Mutations in a minibinder designed against a MoaD/ThiS family protein

The target was a MoaD/ThiS family protein from a Candidatus Bathyarchaeota archaeon.

Target sequence: MRVKIRLLGVLRDAGGLKEMIIDAPDGSTVGSIIKQMMADDDAIRKALWDESVNSPIPNALIMLDGVEVNNLQGTKTPTQPNQELVLLSVVHGG

Starting binder sequence: MTKEEKKELALDLMDAILKALERLGKGDMKAEKKYHDKMKELENLLADLKASKEDHSKLINLIETAIKYMKMMFRDVMAANQ

All structures and all effects on binding were computed, not measured, and reflect how a structure prediction model judged the interface.

The first mutant changed binder glutamate 22 to alanine, and predicted binding stayed about the same. Glu22, in helix 1, had sat near the target's Asp13, bringing like charges together. Alanine removed that pairing and only grazed target Val90. Relieving a repulsion can help an interface, but this one apparently cost little. The starting design remained the running best.

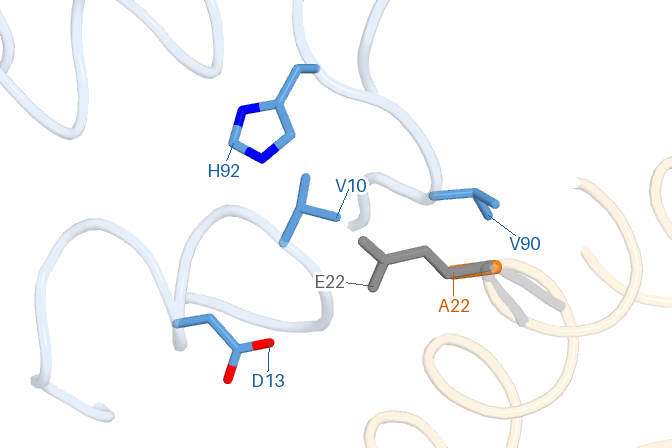
Binder glutamate 22 to alanine, with the old side chain in gray, the new one in orange, and target Val10, Asp13, Val90 and His92 in blue. These views use one predicted model apiece and draw its polar contacts as dashes; the text counts only contacts that most of the models share.

Mutating valine 77 to isoleucine, in binder helix 3, made no appreciable difference to predicted binding. Neither side chain held a consistent contact with the target, so the added methylene group presumably had nothing to rest against. The mutation was not kept.

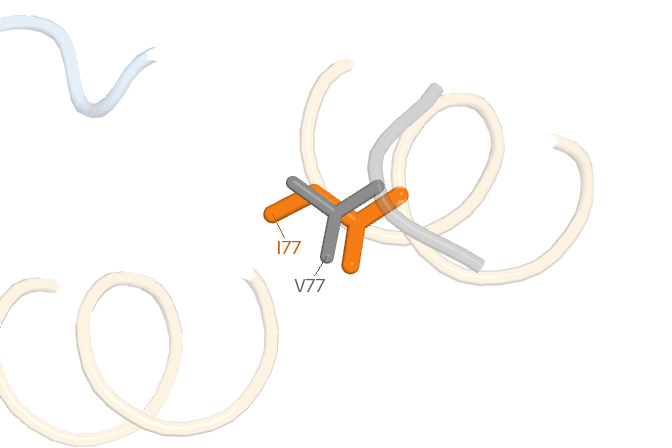
Binder valine 77 to isoleucine, with no target residue near enough to be drawn.

Changing leucine 11 to tryptophan in binder helix 1 gave a predicted loss. Leu11 had lain against the target's strand residues Arg6 and Leu8. Tryptophan kept those contacts and also reached target Val86, while binder Glu8 was no longer near the like charge of target Glu19. These changes look favorable and do not explain the loss, although the bulky indole may have fitted the strand surface less comfortably than leucine. Leu11 was retained.

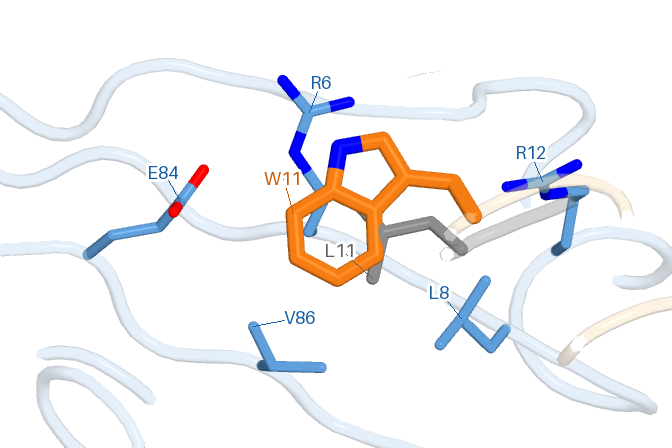
Binder leucine 11 to tryptophan, with target Arg6, Leu8, Arg12, Glu84 and Val86.

Changing methionine 70 to glutamine in binder helix 3 gave a predicted gain. Met70 had made no lasting contact, whereas Gln70 rested against target Leu88. Helix 1 also engaged more fully: binder Leu11 reached target Val86, binder Leu21 met target Val91, and binder Glu22 formed a hydrogen bond to the backbone of target Val10. Glutamine can pack through its methylene groups while leaving its amide exposed, and the spread of new contacts suggests that the whole binder seated better. This mutant became the running best.

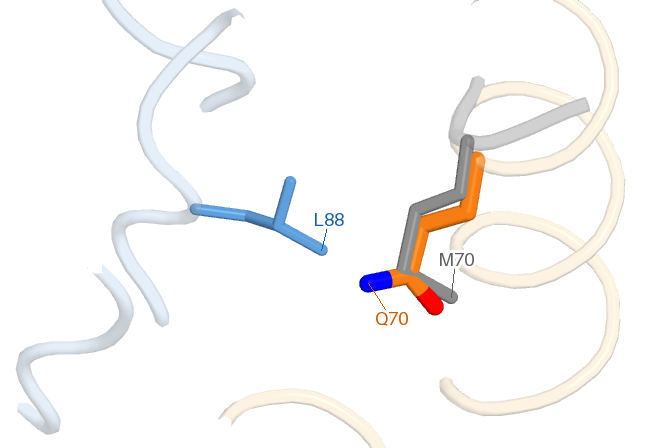
Binder methionine 70 to glutamine, with target Leu88.

On the Gln70 background, valine 77 to isoleucine was neutral for predicted binding. Here binder Val77 lay just within reach of target Val91 and His92, and isoleucine made firmer contact with the same loop, at Val91 and Gly93. Elsewhere, binder Lys7 came near the like charge of target Arg6. The added packing may have been too peripheral to matter, or may have been offset by that repulsion. Valine stayed in place.

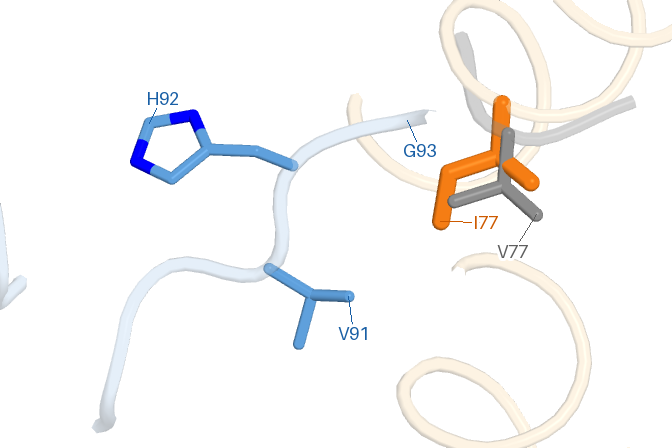
Binder valine 77 to isoleucine, with target Val91, His92 and Gly93.

The mutant carrying aspartate 76 to glutamate was predicted to bind about as well as the running best. This position in binder helix 3 had no stable contact with the target before or after, and lengthening the side chain at constant charge evidently found it no partner. Asp76 was retained.

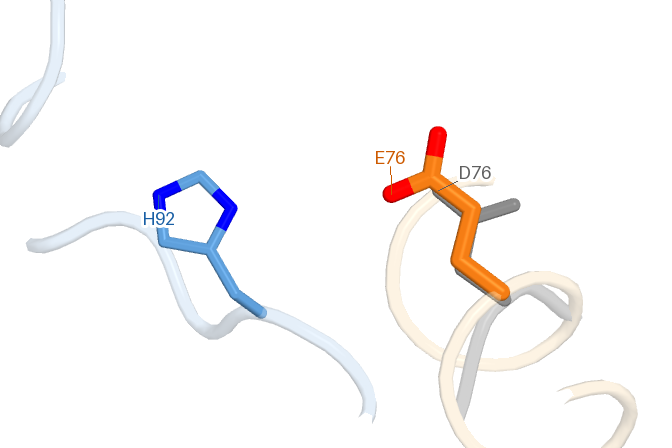
Binder aspartate 76 to glutamate, with target His92.

Mutation of leucine 18 to phenylalanine, in binder helix 1, led to a predicted loss. Leu18 had nestled against target Leu8, Gly9 and Leu88. The ring still touched Gly9 but exchanged the target's leucines for Val10, Ser89 and Val91. Binder Leu21 also lost target Val91, and binder Glu22 lost both its packing and its backbone hydrogen bond with target Val10. The larger, flat side chain probably could not occupy leucine's site and disturbed its neighbors by settling elsewhere. The running best was unchanged.

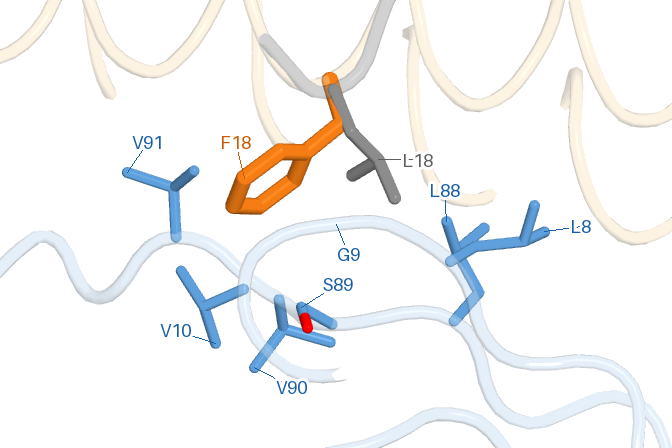
Binder leucine 18 to phenylalanine, with target Leu8 to Val10 and Leu88 to Val91.

For glutamine 70 to glutamate, the outcome was a predicted loss. Binder Gln70 had packed against target Leu88, but glutamate scarcely reached it. The contact of binder Leu21 with target Val91 disappeared, as did those of binder Glu22 with target Val10, and binder Lys7 moved near target Arg6. Glutamine and glutamate are almost the same shape, so charge was the likely cause: a carboxylate is costly to strip of water beside a hydrophobic residue. Gln70 was kept.

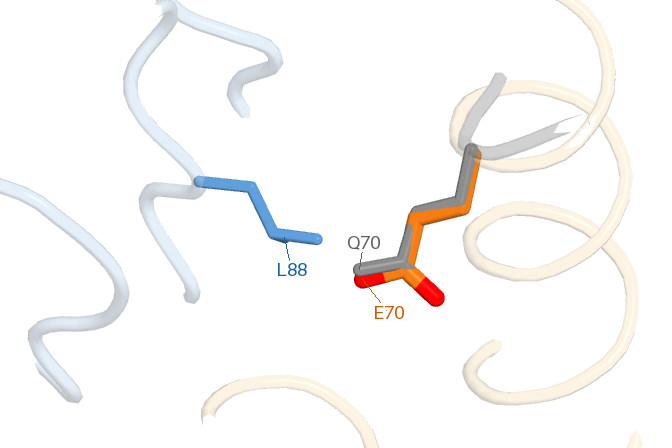
Binder glutamine 70 to glutamate, with target Leu88.

Truncating lysine 58 to alanine in binder helix 3 left predicted binding essentially level. The lysine's salt bridge to target Asp65 was lost, and alanine only brushed target Gly66. Meanwhile binder Glu4 gained a salt bridge to target Arg6, and binder Glu22 stopped packing against target Val10. Either the Lys58 bridge was worth little, as is common for ion pairs exposed to water, or the changes balanced out. The mutation was not carried forward.

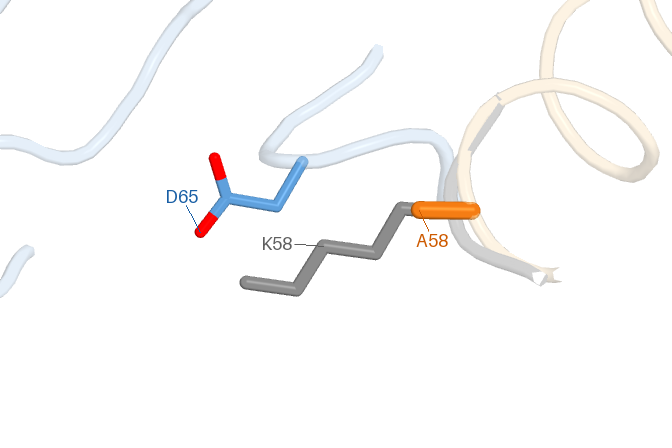
Binder lysine 58 to alanine, with target Asp65.

A mutant combining lysine 7 to arginine, aspartate 15 to glutamine and aspartate 76 to asparagine showed a predicted loss. In binder helix 1, Lys7 had formed a salt bridge with target Glu84, whereas Arg7 lacked it and lay near the positive target Arg6. Gln15 preserved the aspartate's hydrogen bond to the backbone of target Gly9 and its packing against target Arg12, and added contact with target Leu8, but gave up the salt bridge to Arg12. Position 76, in helix 3, stayed out of contact. In addition, binder Asp12 lost its bridges to target Arg12 and Lys18, and binder Leu11 parted from target Leu8. The breakdown of charge pairing along helix 1 is a plausible cause, though no single mutation can be blamed. None was kept.

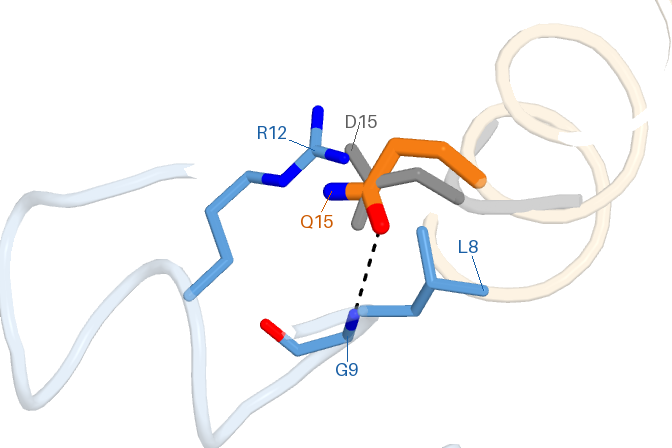
Binder aspartate 15 to glutamine, with target Leu8, Gly9 and Arg12.

Mutation of glycine 25 to lysine, in binder helix 1, led to a predicted gain. Glycine, lacking a side chain, had made no regular contact. Lysine lay along target Val91 and His92 and formed a hydrogen bond to the His92 backbone. Binder Glu22 gained packing against target Val91, and gave up both its hydrogen bond to target Val10 and its closeness to target Asp13. Lysine probably suited the target's C-terminal loop because it offers a long aliphatic stem for packing and a polar tip for exposed backbone. The mutant, now carrying Lys25 and Gln70, became the running best.

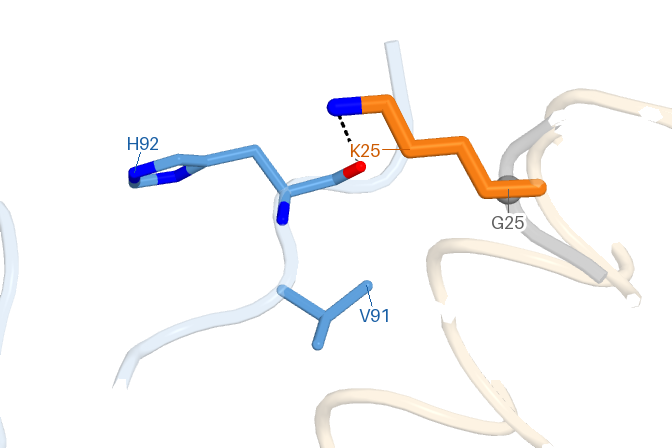
Binder glycine 25 to lysine, with target Val91 and His92.

Changing binder leucine 18 to tyrosine caused a large predicted loss. Like phenylalanine, tyrosine left target Leu8 and Leu88 and lay against target Gly9, Val10, Ser89 and Val91. The repeated pattern suggests that this site accommodated a branched aliphatic group better than an aromatic ring. The hydroxyl may have added a cost of burial, although the two aromatic mutants were made on different backgrounds. Leu18 stayed.

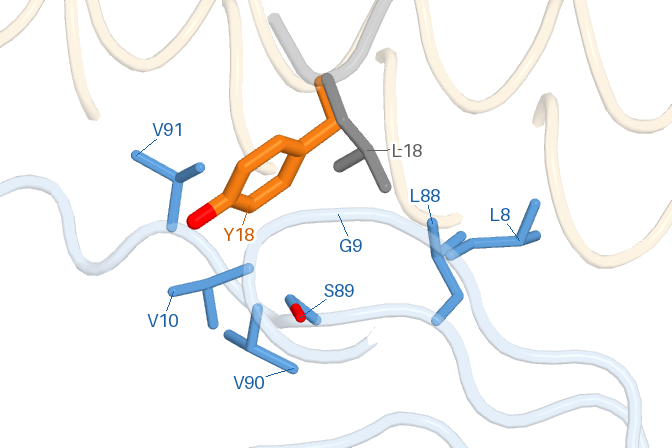
Binder leucine 18 to tyrosine, with target Leu8 to Val10 and Leu88 to Val91.

Leucine 21 to phenylalanine, one turn further along binder helix 1, resulted in a large predicted loss. Leu21 had packed against target Val91, but the ring found no steady partner on the target. Binder Glu22 also lost Val91, binder Lys25 lost its hydrogen bond to target His92, and binder Gln70 came away from target Leu88. The extra bulk may have altered how both helices met the target's C-terminal segment. The mutation was discarded.

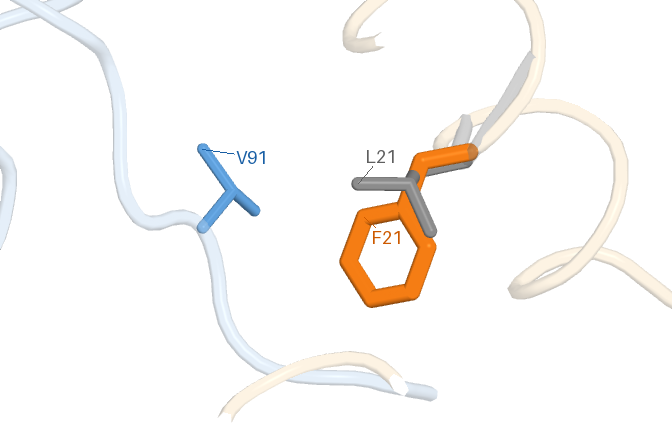
Binder leucine 21 to phenylalanine, with target Val91.

With binder leucine 18 to arginine, the predicted loss was large. Leucine had been seated on target Leu8, Gly9 and Leu88, but the arginine mutant could not be placed reliably, so its contacts cannot be described. A long, charged side chain was presumably a poor match for this hydrophobic patch. The running best kept its leucine.

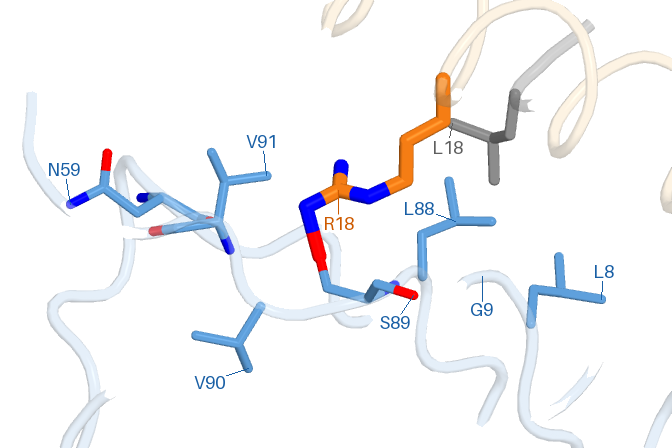
Binder leucine 18 to arginine, with target Leu8, Gly9, Asn59 and Leu88 to Val91.

Asparagine 61 to threonine, in binder helix 3, produced neither a predicted gain nor a loss. In the running best, Asn61 made only glancing contact with target Gly66, while threonine packed against target Gly66 and Val67. Closer contact with this loop seemed to add little, and Asn61 was retained.

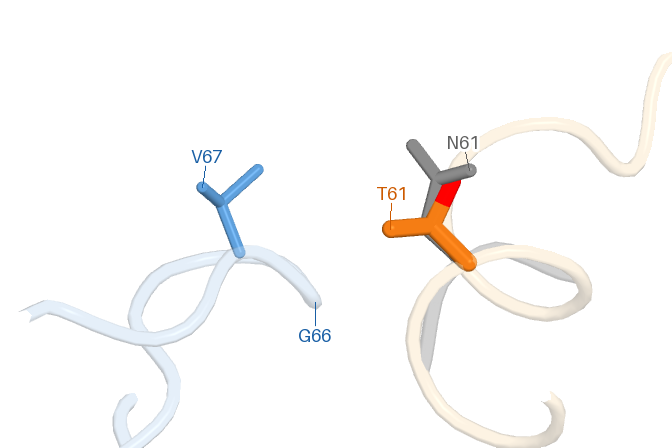
Binder asparagine 61 to threonine, with target Gly66 and Val67.

A mutant combining aspartate 12 to glutamate, alanine 47 to arginine and tyrosine 69 to serine showed a predicted gain. In binder helix 1, Glu12 maintained the aspartate's salt bridges to target Arg12 and Lys18. Position 47, in helix 2, had no persistent target contact as either residue. In helix 3, Tyr69 had packed against target Leu61 and Glu68 and formed a hydrogen bond to the latter, whereas serine only skimmed Leu61. Elsewhere, binder Met14 gained contact with target Leu88. The longer acid may have reached its partners more easily, or removing the ring may have let the binder settle differently, but the mutations were not tested separately and none can be given the credit. All three were carried forward.

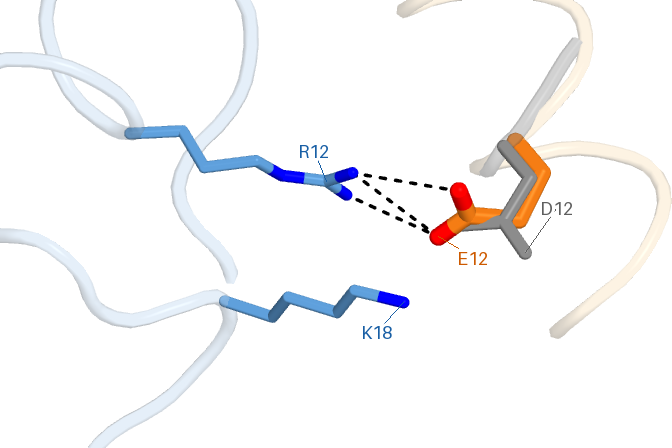
Binder aspartate 12 to glutamate, with target Arg12 and Lys18.

That mutant was the best design overall. It differed from the start by aspartate 12 to glutamate, glycine 25 to lysine, alanine 47 to arginine, tyrosine 69 to serine and methionine 70 to glutamine. Together these gave a large predicted gain over the starting design, with a confidently modelled interface.

Final binder sequence: MTKEEKKELALELMDAILKALERLKKGDMKAEKKYHDKMKELENLLRDLKASKEDHSKLINLIETAIKSQKMMFRDVMAANQ

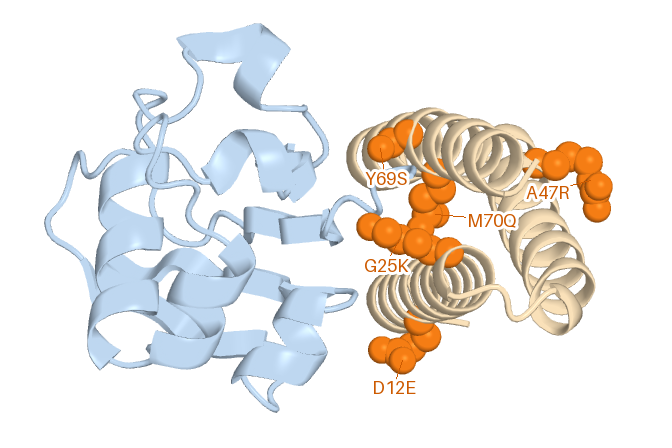
The whole final complex, with the target in pale blue, the binder in pale orange and the side chains that differ from the start as orange spheres.

Overall, the predictions favored a binder that laid nonaromatic hydrophobic side chains across the target's strands and C-terminal loop. In helix 1, binder Leu11, Met14 and Leu18 together covered target Leu8, Val86 and Leu88, and binder Leu21 met target Val91. In helix 3, binder Leu62, Thr65 and Met73 extended the packing to target Leu61, Met63 and Val90, although these positions were never varied. The gains traceable to single mutations came from a neutral glutamine at binder position 70, beside target Leu88, and a lysine at position 25, long enough to lie along target Val91 and His92 and bond to the backbone there.

Around this core, the favored designs had complementary charges: acids at binder positions 8, 12 and 15 facing the target's Arg6, Arg12 and Lys18, and lysines at positions 7 and 19 facing target Glu84 and Asp13. The individual worth of these pairs was not established, and Glu12, Arg47 and Ser69 were supported only as a set. The single mutations tried at binder positions 22, 58, 61, 76 and 77 made little difference, even when they added contacts. The predictions disfavored aromatic replacements for the leucines at positions 11, 18 and 21, arginine at 18, glutamate at 70, and a combination of mutations that broke salt bridges along helix 1.